# Mutating a minibinder against endoribonuclease YbeY

The target was endoribonuclease YbeY.

Target sequence: MKNNLDRKIRGNKTFYFDKFELSISTGTQFLCVDDLYSLKKVIEKTLRVVDFRYYTQISLSIVTPGEIRDLNNRFRGIDRVTDVLSFPLDMETGILGDVVICKKVCTRQAKLYGNSFQRELMYLTCHSILHLMGYDHMNKRDKRIMRDLEKKVMREI

Starting binder sequence: MTEEQKELERQMREGIRLIKEGKAKPVELFFVLYRAEEVGGMPPELFEEFDSELFELMKNAVA

Backbone model:
């Protein structure tokens, strides 16, 4: 357990993969290298499941409860902590947008659901990327479509 | 304006330009602006200008 904490991603780093680049910002927090491999896997599978064929850029920010509350209030009018926020970018270059994850909430939800931190992180990332691609869950049909895609991504991951 | 405020203005203007070019993260620039506000920030009219530009870039937020 403790030797994995010596392999940490801190600050601002960009990782270049075959089908996408991933920019990670952790502020004063961190992710482990195993978390990066989990993110690579889930992003690759999400893009494959929806047949997204463009090289793309994804930003992921790890934030505190206060930080995500501020974003949620400012941009959604909801003054509460949440687990994830997605900011689609209206760009012509095929850039998907920003994924913002509250690490503390992710950790708490993993324990509540009986999942590893990596599995919960992958689920929130998948959920957010589907939002960046224009999927939503505002009605029963769209909720089912998005949930079926999430299940397909998360199966055997 | 102080030298710190002039540098922050420069940072914000460059950041916004890069975001519009797809080369920088709106969320990171949001925290640059709002943390600067907590410590005495920048002139109110500059804060309002940058806050409005970030809002237009980030207004389609989803949970």
């Amino acid at each position: 357990m403790k030797n994995n904490l010596d392999r940490k991603i801190r600050g601002n780093k960009t990782f270049y993969f075959d089908k996408f680049e991933l920019s990670i910002s952790t502020g004063t927090q961190f992710l482990c290298v195993d978390d990066l491999y989990s993110l690579k896997k889930v992003i690759e599978k999400t893009l494959r499941v929806v047949d997204f064929r463009y090289y793309t850029q994804i930003s992921l920010s790890i934030v505190t409860p206060g930080e995500i509350r501020d974003l949620n209030n400012r941009f959604r009018g909801i003054d509460r902590v949440t687990d994830v926020l997605s900011f689609p970018l209206d760009m012509e270059t095929g850039i998907l947008g920003d994924v913002v994850i509250c690490k503390k909430v992710c950790t708490r939800q993993a324990k509540l659901y009986g999942n590893s931190f990596q599995r919960e992180l992958m689920y929130l990332t998948c959920h957010s990327i589907l939002h960046l691609m224009g999927y939503d869950h505002m009605n029963k049909r769209d909720k089912r479509i998005m949930r079926d895609l999430e299940k397909k991504v998360m199966r055997e991951i | 304006m102080t030298e710190e405020q002039k540098e922050l203005e420069r940072q914000m203007r460059e950041g916004i330009r890069l975001i519009k070019e797809g080369k920088a993260k709106p969320v990171e620039l949001f925290f640059v602006l709002y943390r600067a506000e907590e410590v005495g920030g920048m002139p109110p009219e500059l804060f309002e200008e940058f806050d409005s530009e970030l809002f237009e870039l980030m207004k389609n937020a989803v949970a």

Nothing was measured in a laboratory; all structures and effects on binding are computed predictions.

## 1. Y34K

The starting design served as the first reference, the best design so far against which a candidate was judged. Its Y34, in helix 2, only grazed the target's R74. With lysine there, the candidate was predicted to bind far better.

K34 lay against the target's D70 and formed a salt bridge with it. A flexible, positively charged side chain probably suited this acidic spot better than a barely engaged ring. This candidate became the reference.

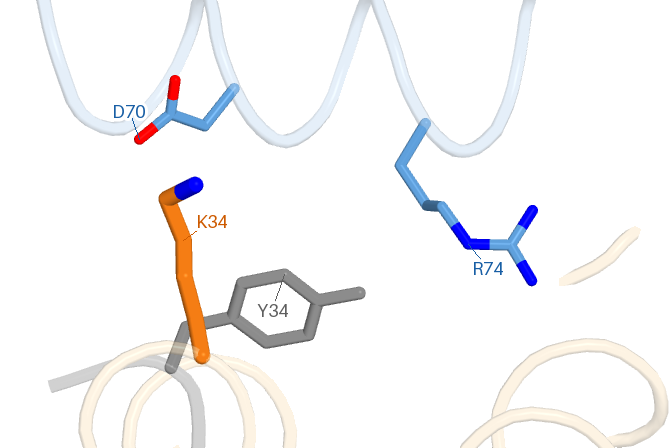
Y34K, with the old side chain in gray, the new one in orange and target residues D70 and R74 in blue. Only one of the repeated predictions is pictured each time, with dashes for its possible hydrogen bonds; a bond that most other predictions lack is treated as absent in the text.

## 2. E28R + V62I + A63R

The binder's E28, in helix 2, hydrogen-bonded to target S25. In the C-terminal loop, V62 paired backbones with target S86 and touched H131, while A63 made backbone hydrogen bonds to target H127, H131 and H137. Together the mutations were expected to help, and all three were carried forward.

R28 rested on target N12, I62 added a contact with target P88, and R63 met target R76 and formed a salt bridge with D83. The extra nonpolar contact and the new charge pair were plausible contributors, though neither was tested alone.

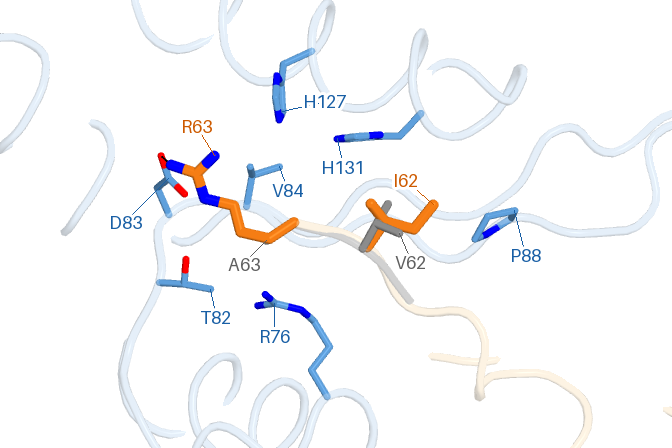
A63R and V62I near target R76, D83, P88 and H131.

## 3. A61I + R63Y

In the same loop, A61 nestled against target F75, R76 and F87, and R63 paired with target D83. Replacing both was predicted to impair binding severely.

I61 additionally reached target L85, but Y63 lost the salt bridge and the backbone bond to target H137. The missing charge may have mattered, as may crowding by the branched isoleucine.

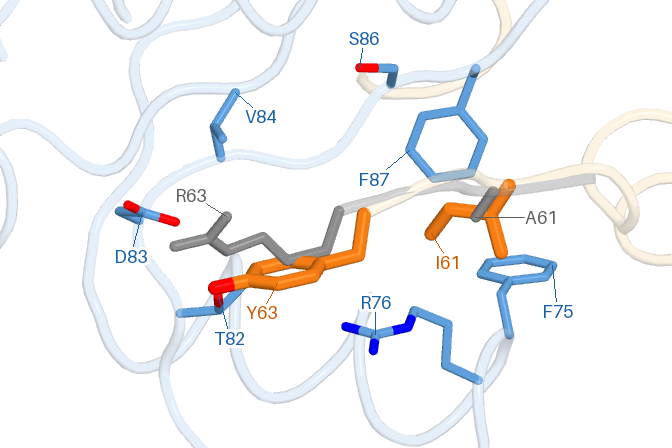
R63Y and A61I beside target F75, R76, D83 and F87.

## 4. V27K + F30H + F55Q

In helix 2, V27 sat against target F87, D98 and V100, and F30 against target D70, L71, R74 and F75. F55, in helix 3, also touched the last two. This candidate was predicted to bind far worse.

It could not be placed reliably on the target, so its contacts were unknown. Making three hydrophobic side chains polar at once probably undermined the nonpolar center of the interface.

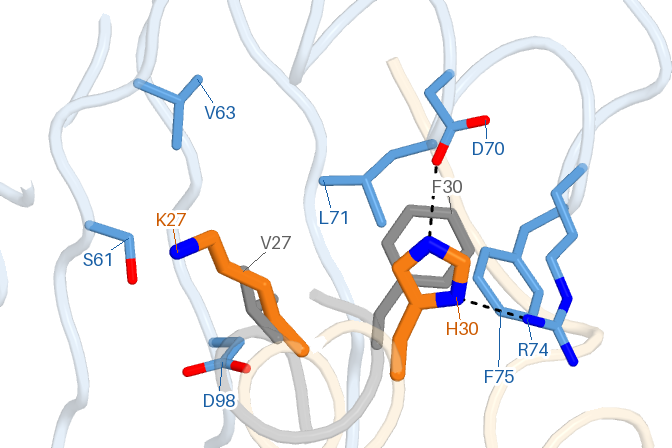
V27K and F30H with target L71, R74, F75 and D98.

## 5. K20R + K25H + F30Y

The binder's K20, in helix 1, had no lasting target contact, loop residue K25 hydrogen-bonded to target S23, and F30 covered target D70, L71, R74 and F75. The combination was expected to hurt badly.

R20 stayed free, H25 met target F75 and F87, and Y30 hydrogen-bonded to target D70 but left F75. Such different partners for position 25 suggested that the binder had shifted, although no single mutation could be blamed.

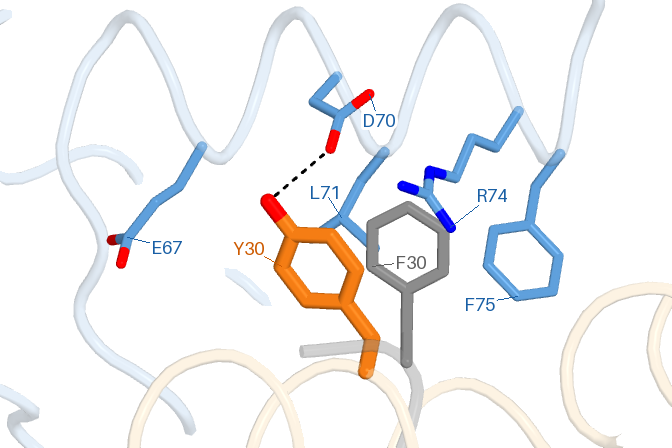
F30Y among target D70, L71, R74 and F75.

## 6. F31L + L57M

F31, in helix 2, lay across target V63, E67 and L71, while L57, in helix 3, touched target L89. The pair of mutations was predicted to impair binding.

M57 still reached L89, but L31 retained only E67, and the salt bridge from binder K34 to target D70 disappeared. Leucine was probably too small to span the patch that the ring had covered.

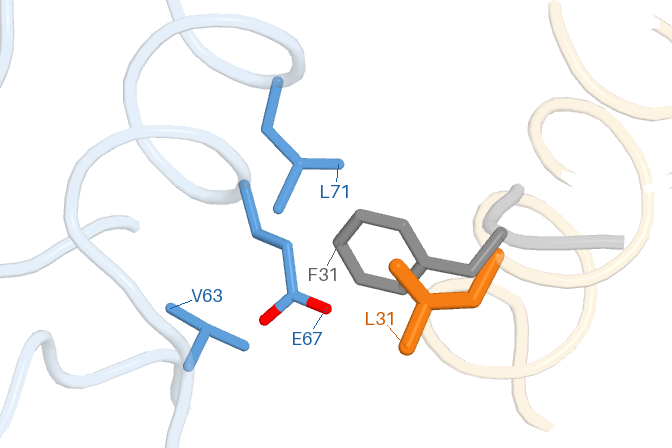
F31L facing target V63, E67 and L71.

## 7. F55D + N60V + R63W

The binder's F55 leaned on target R74 and F75, loop residue N60 brushed target S86 and P88, and R63 paired with target D83. With all three replaced, the design was predicted to bind much worse.

No dependable bound arrangement emerged. Aspartate would be a poor partner for an aromatic surface, and tryptophan cannot form a salt bridge, but these explanations rested on chemistry alone.

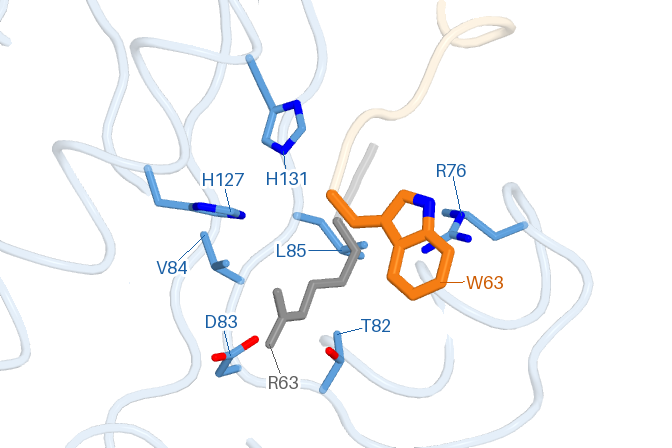
R63W near target R76, D83, H127 and H131.

## 8. F30Y

This candidate added only a hydroxyl to F30, the binder ring lying on target D70, L71, R74 and F75. That change was expected to hurt.

Y30 hydrogen-bonded to D70 and kept L71 and F75, but lost R74. The new bond apparently did not repay the disturbed packing or the cost of taking a hydroxyl out of water. The setback was smaller than in candidate 5, suggesting that the other mutations there had added harm.

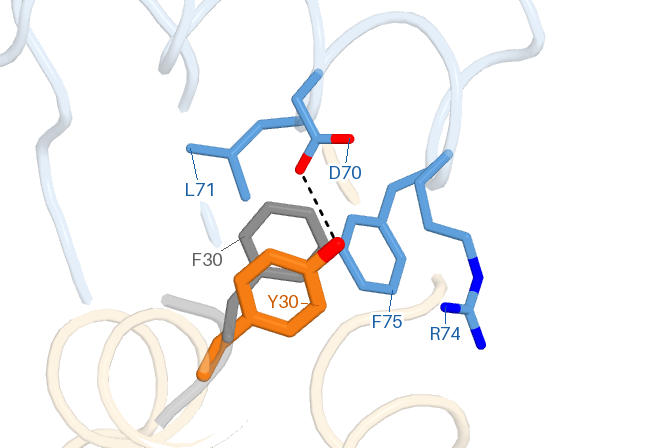
F30Y with target D70, L71, R74 and F75.

## 9. R28F + F55L

In the reference, R28 touched target N12, and F55 touched target R74 and F75. The candidate was predicted to bind far worse.

F28 found no stable partner, whereas L55 kept both of its neighbors. The binder's V27 also lost target V100 and its backbone bond to D98. A rigid ring may have fitted the polar surroundings of position 28 poorly, though the smaller L55 could have contributed.

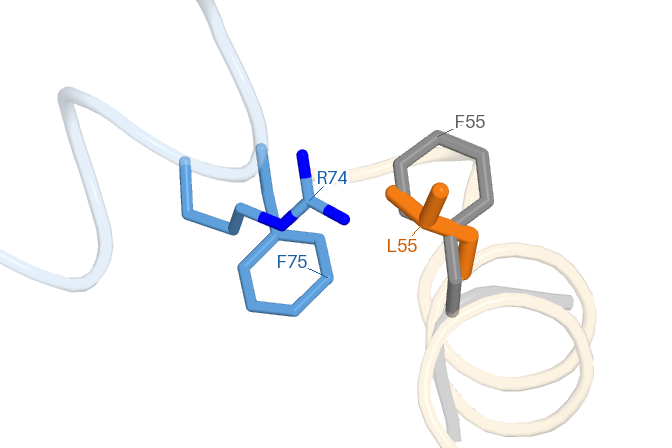
F55L beside target R74 and F75.

## 10. R63E

This mutation reversed the charge of the binder's last residue, which had rested on target R76 and paired with D83. It was predicted to impair binding.

E63 gained a salt bridge with target R76 and a hydrogen bond to T82, but brought a negative charge close to D83. That repulsion probably outweighed the gains, illustrating why every nearby charge needs attention when a salt bridge is introduced.

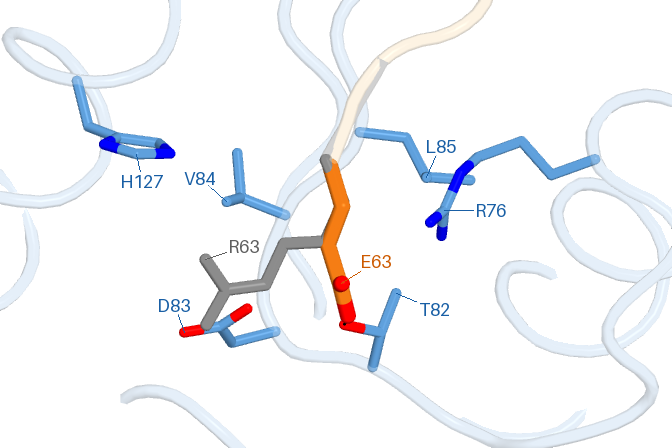
R63E among target R76, T82 and D83.

## 11. F31Y + D51K + I62R

The binder's F31 covered target V63, E67 and L71; D51, in helix 3, formed a salt bridge with target R74; and I62 touched target P88 and H131. Changing all three was expected to hurt greatly.

Y31 kept only E67, K51 had no regular partner, and R62 lost P88 while preserving the backbone bond to target S86. Reduced nonpolar packing at positions 31 and 62 was a likely cause, but the effects were not separated.

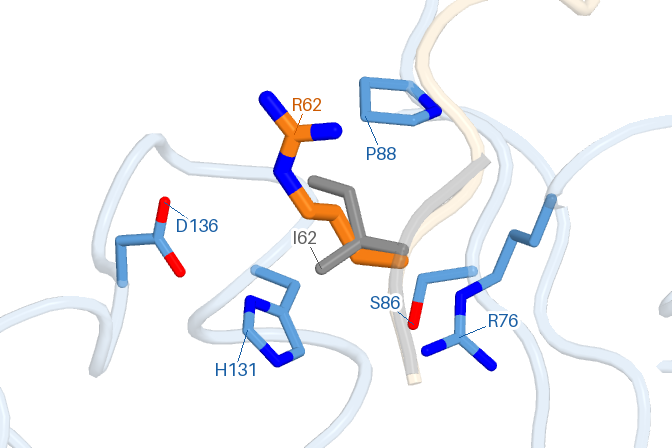
I62R near target S86, P88 and H131.

## 12. F31L + F55L

Leucine replaced two binder rings: F31, which contacted target V63, E67 and L71, and F55, which contacted target R74 and F75. The result was predicted to bind worse.

L31 touched only E67, as in candidate 6, and L55 only F75. Hydrophobic character alone seemed insufficient, perhaps because leucine lacks the reach and flat face of phenylalanine.

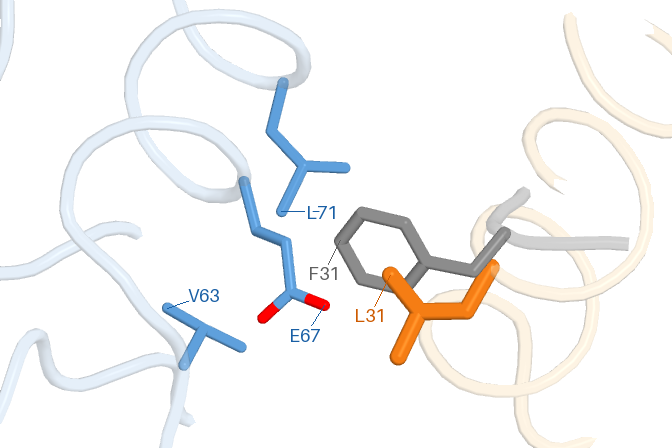
F31L beside target V63, E67 and L71.

## 13. V27F

The binder's V27 fitted among target F87, D98 and V100, with its backbone hydrogen-bonded to D98. Enlarging it was predicted to impair binding sharply.

The model could not settle on a trustworthy complex. Because this was the only mutation and the side chain remained hydrophobic, the simplest inference was that the site had too little room for a ring.

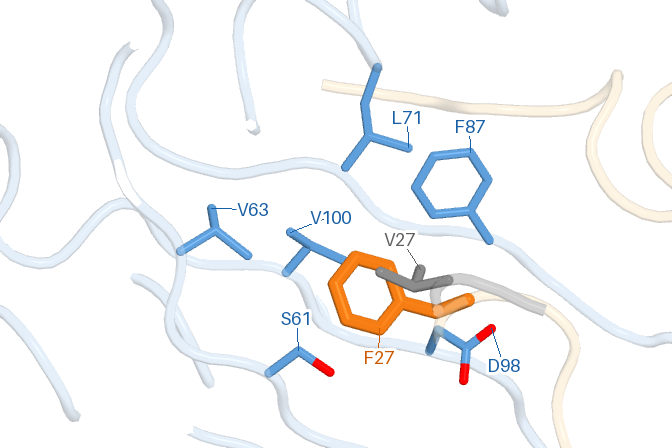
V27F with target F87, D98 and V100.

## 14. M58V + A61H + R63E

M58, in helix 3, and loop residue A61 both rested on target F75 and F87, while R63 paired with target D83. These mutations were expected to hurt substantially.

The candidate's placement was too uncertain to assign contacts. R63E had already been unfavorable alone, and a shorter residue at 58 with a bulkier, more polar one at 61 may have further spoiled the fit.

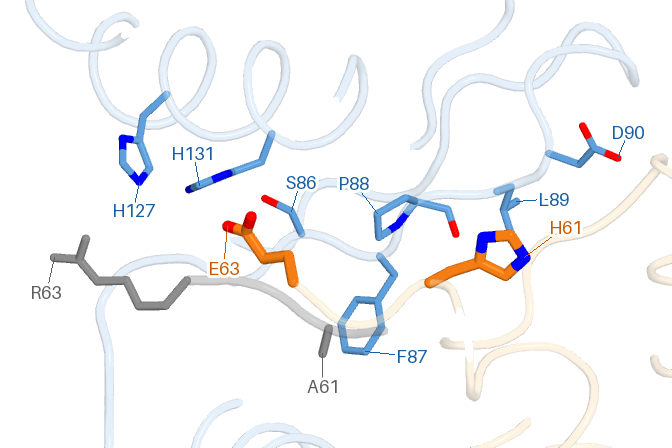
R63E and A61H, overlaid on the reference pose, near target S86, F87, P88 and H131.

## 15. K20R + D51K

The binder's K20 had no persistent contact with the target, whereas D51 formed a salt bridge with target R74. This candidate was predicted to bind better and became the reference.

Neither new side chain engaged the target steadily. Instead, binder E37 in helix 2 took over the pairing with R74, while binder F55 lost that residue and binder F30 and K34 no longer packed against target D70. The switch of partners may have been favorable, but the contacts did not clearly explain the gain. Both mutations had appeared in unfavorable combinations, which showed how little a group reveals about each member.

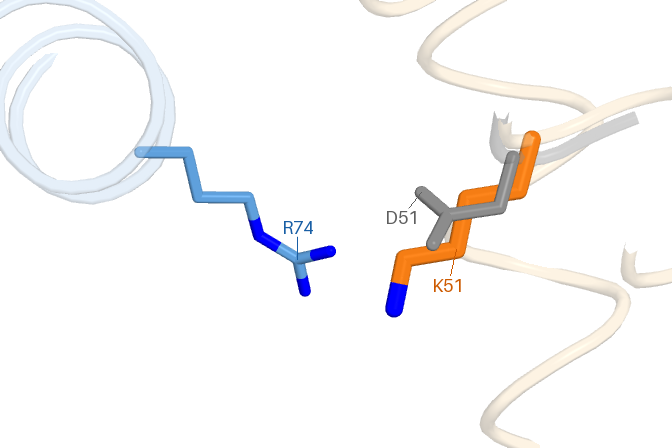
D51K and target R74.

## 16. R28K

Lysine preserved the positive charge of binder R28, which lay against target N12. The substitution was predicted to impair binding markedly.

K28 moved to target S25, and the binder's K25, P26 and L57 lost contacts with target S23, D98 and L89, respectively. Charge alone appeared inadequate here; arginine's length and broad guanidinium group probably mattered too.

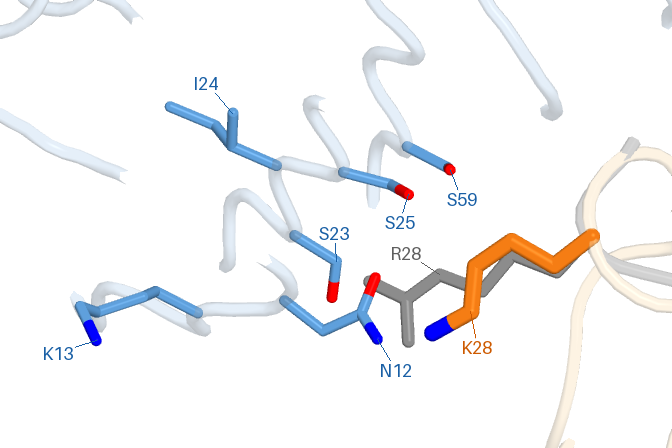
R28K near target N12, S23 and S25.

## 17. R28L + E37R

Both mutations fell in helix 2, where R28 touched target N12 and E37 paired with target R74. The candidate was predicted to bind much worse.

It yielded no reliable binding geometry. Leucine removed the long polar side chain at 28, and arginine at 37 would probably repel R74, so either change could have been responsible.

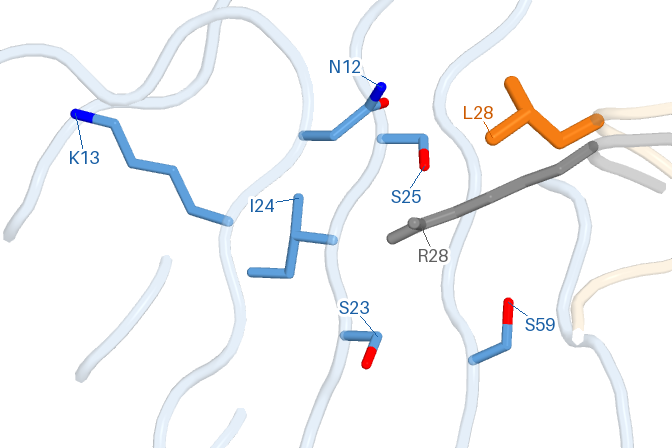
R28L with target N12, K13, S23 and S25.

## 18. F30W + I62S

The binder's F30 sat on target L71, R74 and F75, and I62 on target P88 and H131. Enlarging the first while shrinking the second was expected to hurt considerably.

W30 kept the same neighbors, but target R74 lost its bridge to binder E37 and lay near the like charge of binder K51. S62 gave up P88. The larger ring may have disturbed R74, while serine offered little nonpolar surface.

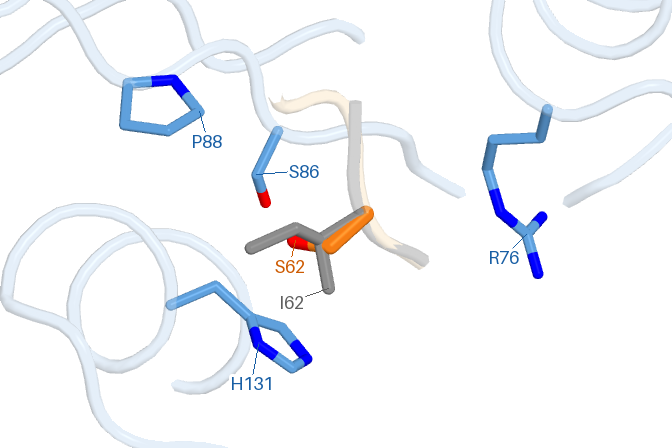
I62S beside target S86, P88 and H131.

## 19. R28Y + L57I

Before mutation, R28 contacted target N12 and L57 contacted target L89. With tyrosine and isoleucine in their places, the design was predicted to bind far worse.

I57 retained L89, but Y28 made no sustained contact, and binder K25 came away from target S23 and S59. Losing arginine was the likelier cause, given candidate 16, though a cost from L57I could not be excluded.

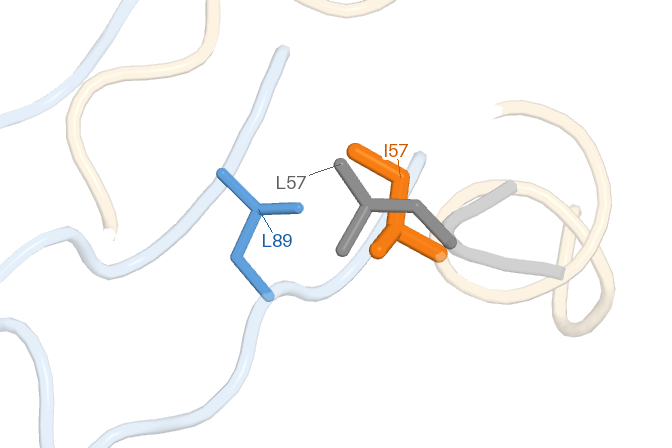
L57I next to target L89.

## The final design

Candidate 15 was the best overall and was predicted to bind far better than the starting design, with a confidently modelled interface. It carried K20R + E28R + Y34K + D51K + V62I + A63R.

Final binder sequence: MTEEQKELERQMREGIRLIREGKAKPVRLFFVLKRAEEVGGMPPELFEEFKSELFELMKNAIR

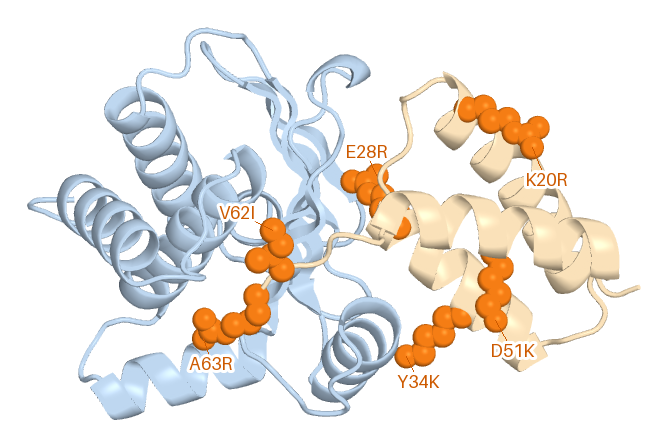
The final complex, with the target in pale blue, the binder in pale orange and side chains that differ from the start as orange spheres.

## What YbeY wants from a binder

The predictions favored a closely fitted hydrophobic center. This meant a small valine at binder position 27 against target F87 and V100, and phenylalanines at 30, 31 and 55 over target V63, E67, L71 and F75. The binder's M58, A61 and I62 extended the packing across target F87 and P88. Positions 27 and 30 were tested individually, whereas support for the others came from combinations.

Around that center, the predictions favored well-placed charges: binder K34 for target D70, which gave the clearest single gain, binder R63 for target D83, and binder E37 for target R74, a pairing that appeared with K20R + D51K. At position 28, beside target N12, they preferred arginine even to lysine.

The changes to avoid, by these predictions, were a bulky ring at 27, a hydroxyl on the ring at 30, a negative charge at 63 and loss of arginine at 28. Less directly, they also argued against trading the hydrophobic residues at 31, 55 and 62 for smaller or more polar ones.